# Tuning a minibinder for ribosomal protein uS19

The target is uS19, a protein of the small ribosomal subunit, from the bacterium Koribacter versatilis. The site of interest spans several beta strands, nearby loops and a helical stretch toward the C-terminus.

Target sequence: MRSQKKGPFIDTHVLAKIEDMNNRNEKKVVRTWSRRSTIIPEMVGHTLAVHNGKKFIPVYVTENMVGHKLGEFSFTRQFKGHSVKAATETAAKPAR

The starting design is a helical minibinder of 81 residues: DEIVNLLRELIRRIVRELPPSDSEDFLVTVAREMKIAVMEGGSVEDVESILNFIVEEEPNSPFTKRHIEIYEKFKAIKESQ

Co-folded model of the target and the binder:
């Protein structure tokens, strides 16, 4: 057995918590430092608060996030959608 | 749609009233995550879990109070369906 990629890396305490909440139909925010854990389908609909070095950043997991790492969504600062602003949250400044 | 608009306005207010800071980043982020949950058809429980996190992290912020108000409107709408 090669060191597959063994399936995605998921910290065991994160996995256990998600499974526990799914078994109980509970939706409580899970705090974790595991930025390297991969988002799996069982996490969809949950919110994980992923530490970014300063503070826990909540990430509401959607289906299109599956396969990505939790840390990709736990920004150390507001992401820049370039002022696209526009209607995106990243540029939600009402100024004119 | 009403709830999404309220959350957009909350984000605009946070950005307008707070200088760039870790607190501003957090408050914008949580409002955005609640908005995403609403837009993606999240349940009252999904949105409530986000709110509970906000209350734990920023219990005294006036923006947290606004999140609570918006959540209550969302819940009332969902219960009327």
């Amino acid at each position: 057995m090669r060191s597959q990629k063994k399936g995605p890396f998921i910290d065991t305490h994160v996995l256990a918590k998600i499974e526990d909440m799914n078994n109980r139909n509970e939706k409580k925010v899970v705090r974790t430092w595991s930025r390297r854990s991969t988002i799996i389908p069982e996490m969809v609909g949950h919110t994980l608060a992923v530490h970014n070095g300063k503070k826990f950043i909540p990430v509401y997991v959607t289906e299109n996030m599956v396969g990505h790492k939790l840390g990709e969504f736990s920004f150390t600062r507001q992401f820049k959608g370039h002022s696209v602003k526009a209607a995106t949250e990243t540029a939600a400044k009402p100024a004119r | 749609d009403e709830i999404v608009n309220l959350l957009r306005e909350l984000i605009r207010r946070i950005v307008r009233e707070l200088p760039p800071s870790d607190s501003e980043d957090f408050l914008v982020t949580v409002a955005r995550e609640m908005k995403i949950a609403v837009m993606e058809g999240g349940s009252v429980e999904d949105v409530e879990s986000i709110l509970n996190f906000i209350v734990e992290e920023e219990p005294n912020s006036p923006f947290t109070k606004r999140h609570i108000e918006i959540y209550e409107k969302f819940k009332a709408i969902k219960e009327s369906q």

All structures and binding outcomes here come from computational prediction, not from measurement. Each mutant carries substitutions in the binder and is compared with the baseline, the best design so far. The first baseline is the starting design, which has no reliably predicted position on the target.

## Asp25 to Gln and Val30 to Met

Q: Should I prioritize Asp25 to Gln with Val30 to Met, both in helix 2, when choosing binders to make?

A: No, predicted binding falls. The pair removes a charge and lengthens a hydrophobic side chain, but there are no trustworthy contacts to explain the drop.

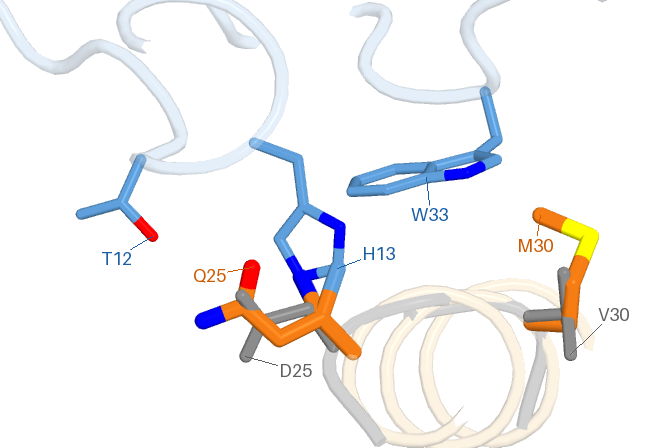
Asp25 to Gln and Val30 to Met near target Thr12, His13 and Trp33 (blue), with old side chains gray, new ones orange and the old binder overlaid on the new pose. Dashes in these pictures mark polar contacts in a single prediction; only those that persist from model to model count as bonds in the text.

## Ile11 to Val and Phe26 to Trp

Q: What would you expect from Ile11 to Val in helix 1 and Phe26 to Trp in helix 2?

A: Expect weaker binding. One side chain shrinks and the other grows, but the docking stays uncertain, and so does the cause.

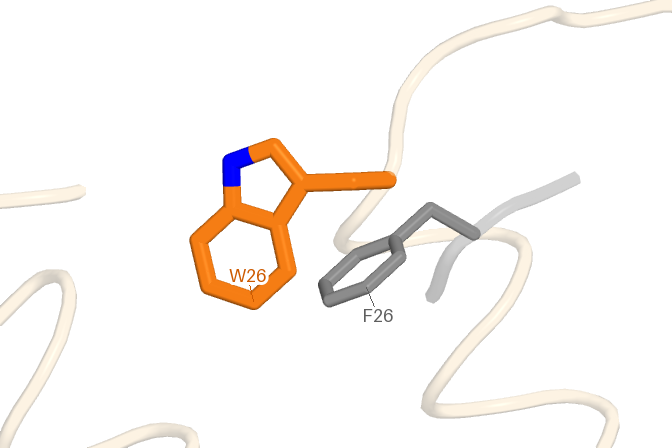
Phe26 to Trp, with the old binder overlaid on the new pose and no target residue near enough to draw.

## Lys35 to Arg and Asp46 to Ile

Q: Do Lys35 to Arg in helix 2 and Asp46 to Ile in helix 3 make a better binder?

A: No, a worse one by prediction. Again there is no dependable interface to interpret.

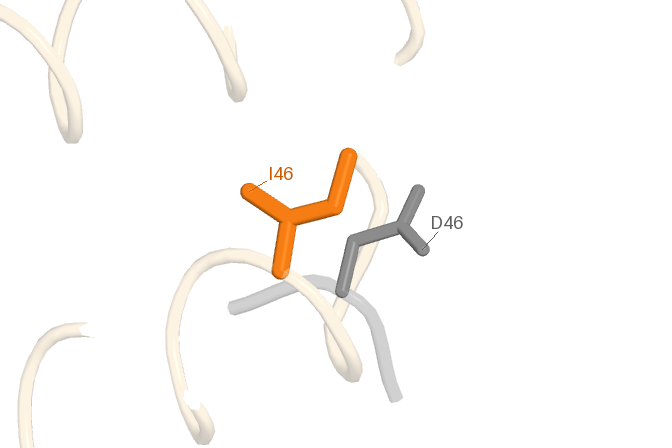
Asp46 to Ile, with the old binder overlaid on the new pose and no target residue in range.

## Glu33 to Gln and Glu56 to Lys

Q: Would you expect Glu33 to Gln in helix 2 and Glu56 to Lys in helix 3 to destabilise the complex?

A: No, the modelled complex is greatly stabilised, and this mutant becomes the baseline. Gln33 lies against target Pro58 and Val59 and hydrogen-bonds to the backbone of target Tyr60. Unlike glutamate, glutamine can donate a hydrogen bond, and it costs less to bury against a strand. Lys56 sits near target Arg31, a like charge, so Gln33 seems the likelier contributor, though neither is tested alone.

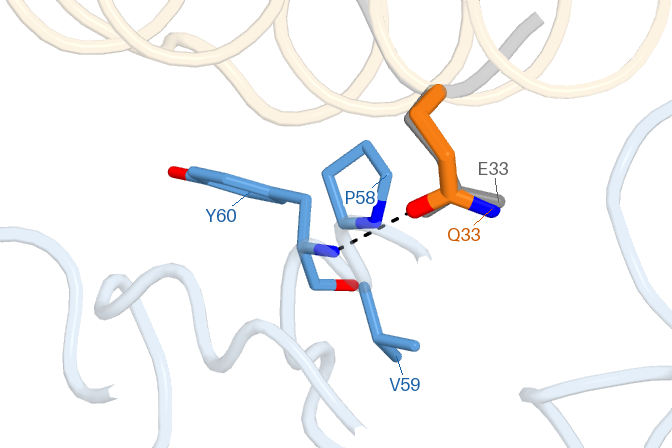
Glu33 to Gln beside target Pro58, Val59 and Tyr60.

## Phe26 to Trp and Gln33 to Val

Q: Binder Phe26 rests on target Lys55 and Ile57, and Gln33 holds the strand just beyond. Following Phe26 to Trp and Gln33 to Val, how does the binder compare with the baseline?

A: It is predicted to bind far worse and can no longer be placed reliably. One plausible cause is that valine's side chain cannot make glutamine's hydrogen bond.

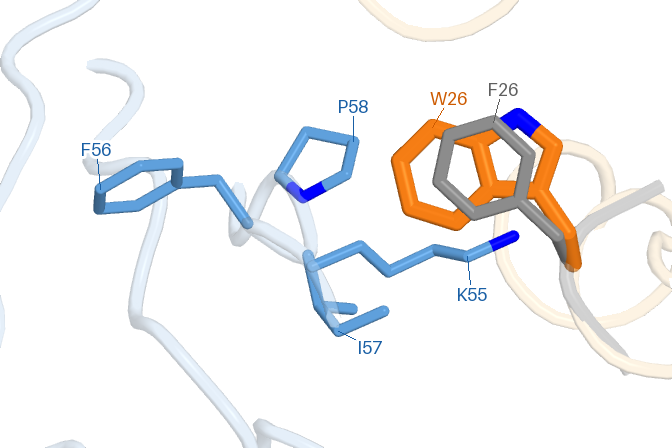
Phe26 to Trp with target Lys55, Phe56, Ile57 and Pro58.

## Glu24 to Tyr and Gly42 to Glu

Q: Binder Glu24 in helix 2 has no consistent partner, and Gly42 in a loop grazes target Tyr60. In what direction would Glu24 to Tyr and Gly42 to Glu move binding?

A: Sharply downward in the prediction, leaving no clear docking. Such sparse contacts do not explain it, although the loop may need glycine's backbone flexibility.

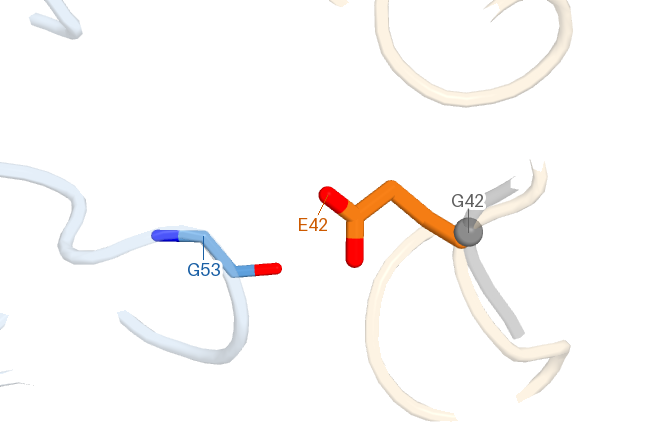
Gly42 to Glu near target Gly53, with the old binder overlaid on the new pose.

## Gln33 to Ile and Ile36 to Ser

Q: In helix 2, Gln33 bonds to the target backbone and Ile36 brushes target Tyr60 and Thr62. Should I prioritize Gln33 to Ile with Ile36 to Ser?

A: No, computed binding falls steeply and the binder's position becomes uncertain. Losing the amide may again be responsible, though serine also removes hydrophobic surface and favors helices less.

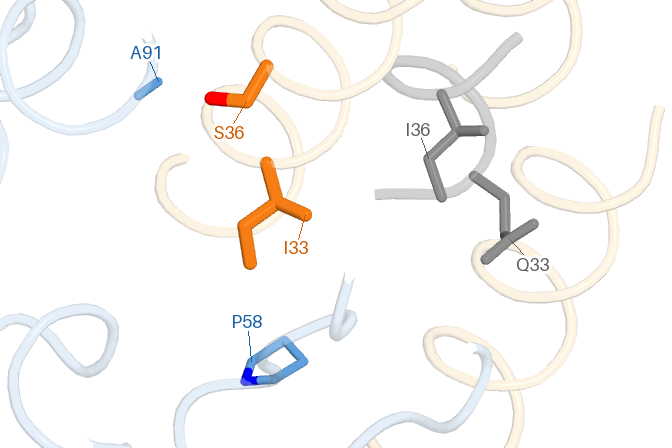
Gln33 to Ile and Ile36 to Ser near target Pro58 and Ala91, with the old binder overlaid on the new pose.

## Val28 to Ile and Glu40 to Ala

Q: Also in helix 2, Val28 makes no lasting contact, while Glu40 presses against target Tyr60 and Thr62. What would you expect from Val28 to Ile and Glu40 to Ala?

A: Expect stronger binding, and both substitutions join the baseline. Ile28 reaches target Gln78 and Lys80, while Ala40 only skims the glutamate's former partners. The gain could reflect added packing, removal of a charge beside an aromatic ring, or both.

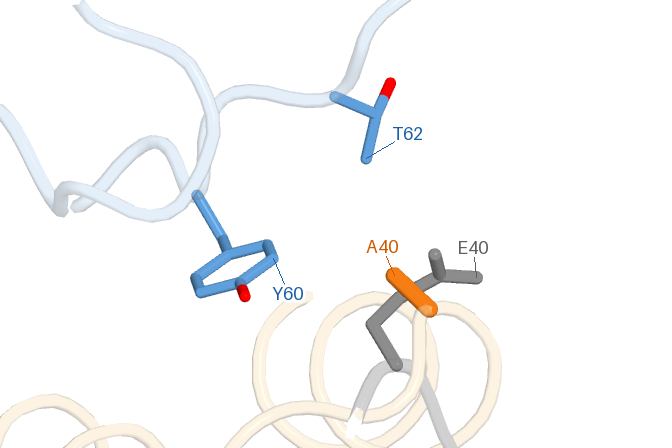
Glu40 to Ala beside target Tyr60 and Thr62.

## Val15 to Tyr and Phe26 to Trp

Q: Binder Val15 in helix 1 touches target Lys80, and Phe26 covers target Lys55 and Ile57. Do Val15 to Tyr and Phe26 to Trp make a better binder?

A: No, predicted binding is about the same, so the baseline stays. The binder shifts, with Tyr15 meeting target Phe79 and Ser83, and Trp26 adding target Pro58. The larger rings evidently fit, but losses elsewhere, including binder Asp22's salt bridge to target Lys54, may offset them.

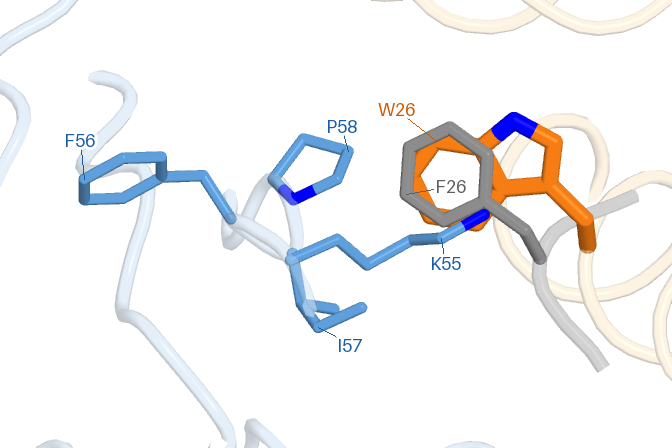
Phe26 to Trp beside target Lys55, Phe56, Ile57 and Pro58.

## Glu24 to Arg and Phe63 to Leu

Q: Binder Glu24 now forms a salt bridge with target Lys80, while Phe63 in helix 4 has no regular target partner. Would Glu24 to Arg and Phe63 to Leu destabilise the complex?

A: No, modelled stability stays about level. Arg24 lies against target Lys80 despite their like charges. The pose shifts, and new contacts, such as binder Asp1 pairing with target Arg96, may compensate. Neither substitution is kept.

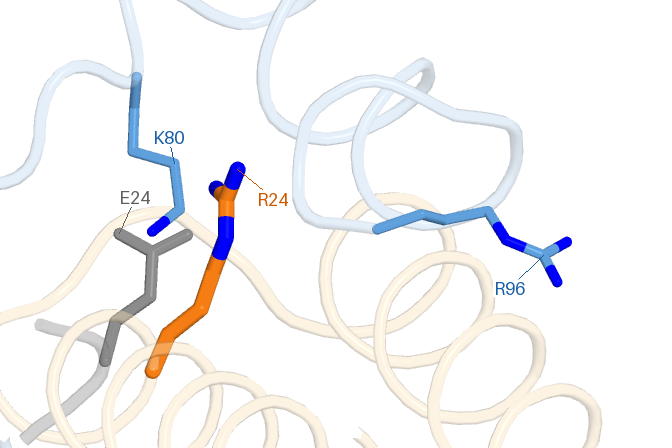
Glu24 to Arg with target Lys80 and Arg96.

## Glu24 to Arg and Arg32 to Leu

Q: Binder Glu24 pairs with target Lys80, and Arg32 in the same helix hydrogen-bonds to target Gln78 and the Phe79 backbone. Following Glu24 to Arg and Arg32 to Leu, how does the binder compare?

A: It is predicted to bind comparably, and the baseline holds. In a shifted pose, Arg24 bonds to the backbone of target Phe79 and Gly81, while Leu32 meets target Thr88. This region seems to accept alternative sets of contacts.

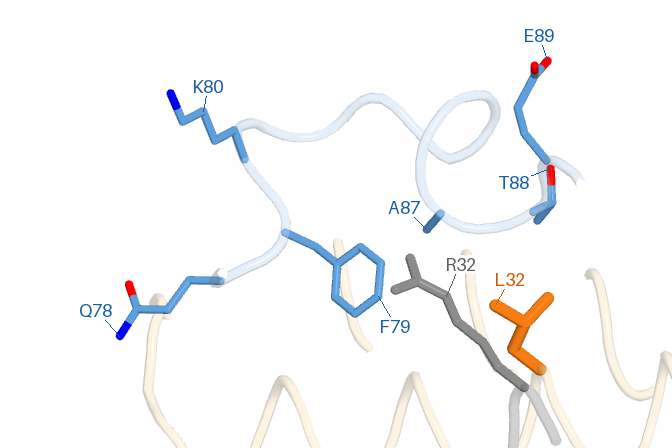
Arg32 to Leu with target Gln78, Phe79, Ala87 and Thr88.

## Pro19 to Lys and Phe26 to Val

Q: Binder Pro19, in a loop, has no stable contact, while Phe26 sits on target Lys55 and Ile57. Which way would Pro19 to Lys and Phe26 to Val move binding?

A: Far downward, as computed. Val26 keeps both partners, but the binder shifts and loses hydrogen bonds to target Gln78. Valine may be too small to replace the ring, or losing proline may loosen the loop.

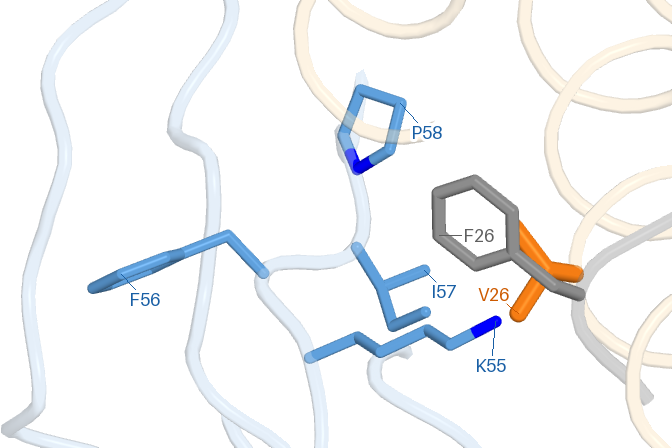
Phe26 to Val beside target Lys55, Phe56, Ile57 and Pro58.

## Asp25 to Leu and Phe26 to Gln

Q: Binder Asp25 touches target Arg77 and pairs with target Lys80, next to Phe26 on its Lys55 and Ile57 patch of the target. Should I prioritize Asp25 to Leu with Phe26 to Gln?

A: No, predicted binding falls. The pose moves, Leu25 finds target Phe75 and Gln78, and Gln26 retains only target Lys55. A polar amide probably suits target Ile57 poorly, and the lost salt bridge may add to the cost.

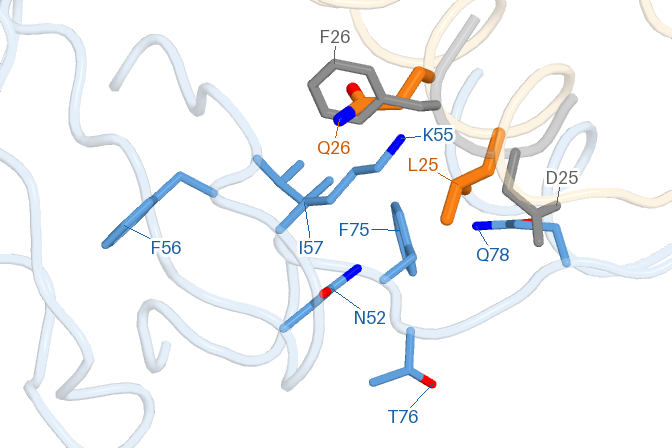
Asp25 to Leu and Phe26 to Gln with target Lys55, Ile57, Phe75 and Gln78.

## Ser49 to Gly and Phe53 to Ile

Q: In helix 3, Ser49 grazes target Val29, and Phe53 nestles among target Val29, Ala49 and Pro58. What would you expect from Ser49 to Gly and Phe53 to Ile?

A: Expect much weaker binding. Gly49 keeps the light touch, but in the shifted pose Ile53 reaches only target Pro58. Isoleucine probably underfills this hydrophobic patch, and glycine may weaken the helix.

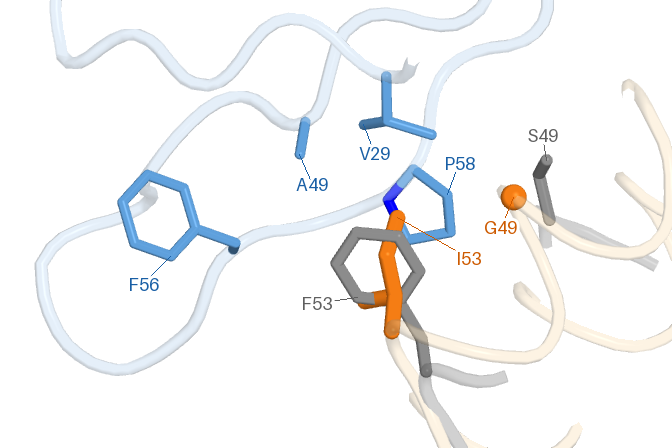
Phe53 to Ile and Ser49 to Gly with target Val29, Ala49, Phe56 and Pro58.

## Glu24 to Arg and Phe26 to Tyr

Q: Binder Glu24 bridges to target Lys80, and Phe26 lies on target Lys55 and Ile57. Do Glu24 to Arg and Phe26 to Tyr make a better binder?

A: Yes, slightly, by prediction, and both enter the baseline. Tyr26 preserves the ring's packing and adds a hydrogen bond to the backbone of target Phe56, while Arg24 bonds to that of target Phe79. These bonds may help, but the pose also shifts, bringing helix 1 onto target Val84 and Thr88.

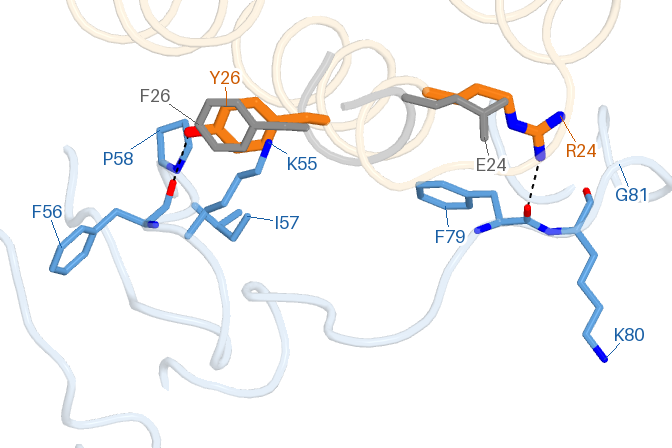
Phe26 to Tyr and Glu24 to Arg with target Lys55, Phe56, Ile57, Phe79 and Lys80.

## Gln33 to Met and Phe53 to Val

Q: Binder Gln33 bonds to the backbone of target Tyr60, and Phe53 now contacts target Val29, Arg31, Ala49 and Pro58. Would Gln33 to Met and Phe53 to Val destabilise the complex?

A: Yes, the modelled complex is severely destabilised. The binder moves, leaving Met33 on target Val59 without the hydrogen bond and Val53 on target Phe56 and Pro58. Two likely anchors appear to weaken together.

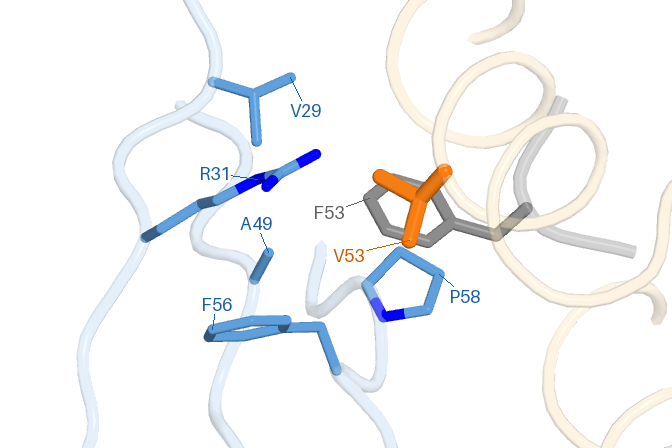
Phe53 to Val with target Val29, Arg31, Ala49, Phe56 and Pro58.

## Asp22 to Tyr and Gln33 to Met

Q: Early in helix 2, Asp22 forms a salt bridge with target Lys54, while Gln33 grips target Pro58 through Tyr60. Following Asp22 to Tyr and Gln33 to Met, how does the binder compare?

A: The prediction is that it probably binds worse. In an altered pose, Tyr22 touches target Lys54, Lys55 and Phe79, and Met33 touches target Val59 and Tyr60. The extra packing may not repay the lost salt bridge and hydrogen bond.

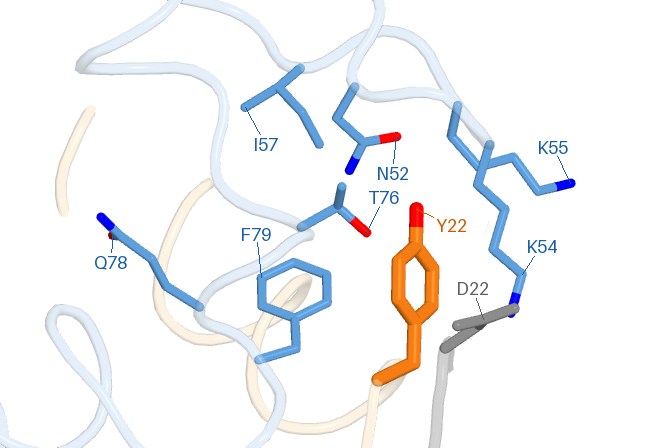
Asp22 to Tyr with target Lys54, Lys55 and Phe79.

## Asp25 to Val and Ala37 to Tyr

Q: Along helix 2, Asp25 now rests on target Gln78 and Phe79, and Ala37 on target Tyr60. In what direction would Asp25 to Val and Ala37 to Tyr move binding?

A: Steeply downward in the model, with no dependable placement left. Tyrosine may crowd target Tyr60 where alanine fits, though valine's part cannot be separated out.

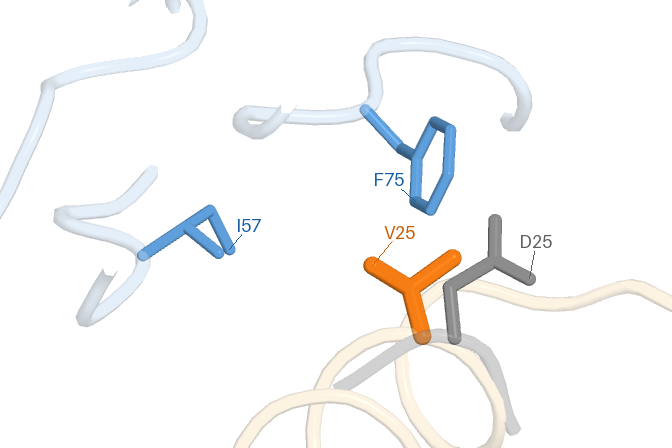
Asp25 to Val near target Ile57 and Phe75, with the old binder overlaid on the new pose.

## Asp22 to Glu and Tyr26 to Phe

Q: Binder Asp22 pairs with target Lys54, and Tyr26 bonds to the backbone of target Phe56. Should I prioritize Asp22 to Glu with Tyr26 to Phe?

A: No particular reason, since predicted binding is about unchanged, and the baseline stays. Glu22 keeps the salt bridge, and Phe26 covers target Lys55, Ile57 and Pro58. This suggests that the ring matters more than its hydroxyl.

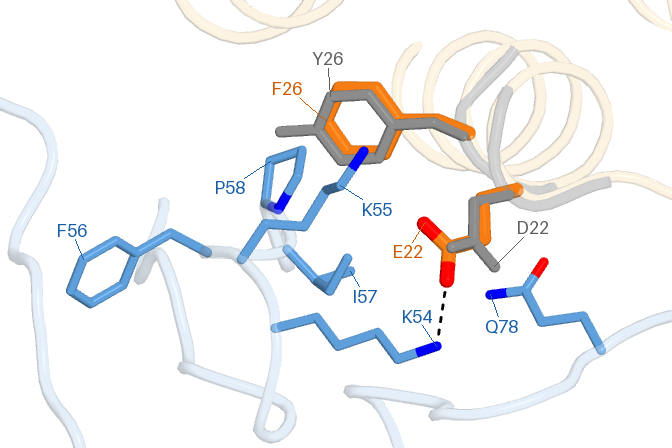
Tyr26 to Phe and Asp22 to Glu with target Lys54, Lys55, Phe56, Ile57 and Pro58.

## What uS19 wants from a binder

The best design overall combines Glu24 to Arg, Phe26 to Tyr, Val28 to Ile, Glu33 to Gln, Glu40 to Ala and Glu56 to Lys. It is predicted to bind far better than the start, through a confidently modelled interface.

Final sequence: DEIVNLLRELIRRIVRELPPSDSRDYLITVARQMKIAVMAGGSVEDVESILNFIVKEEPNSPFTKRHIEIYEKFKAIKESQ

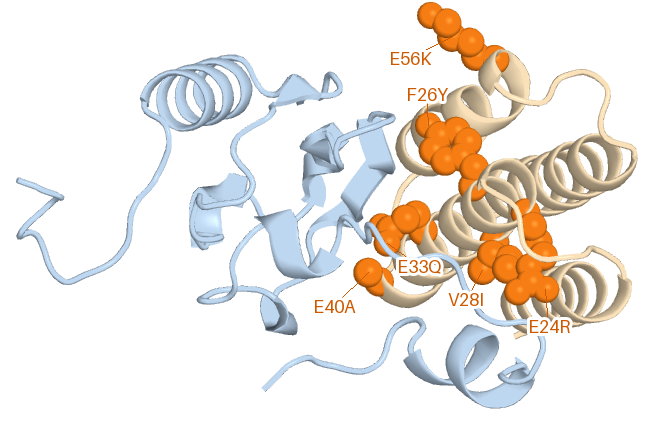
The whole final complex, with the target pale blue, the binder pale orange and side chains that differ from the start as orange spheres.

Because substitutions come in pairs, individual roles remain inferences. Still, the predictions favor three binder anchors around the target stretch from Lys55 to Tyr60. Position 33 suits glutamine, a neutral amide that bonds to the target backbone. Position 26 suits an aromatic ring over target Lys55 and Ile57, with phenylalanine, tyrosine and tryptophan all accommodated. Position 53 suits phenylalanine, spanning target Val29, Ala49 and Pro58.

Around these, the favored design places small alanines at 37 and 40 against target Tyr60, and acidic residues at 22, 46 and 57 opposite target Lys54, Lys27 and Lys55, respectively. Contacts with the target's C-terminal region look more interchangeable.

The predictions argue against replacing binder Gln33 with a hydrophobic residue or removing the rings at 26 and 53. More tentatively, they favor keeping the loop glycine at 42 and avoiding bulk at 37.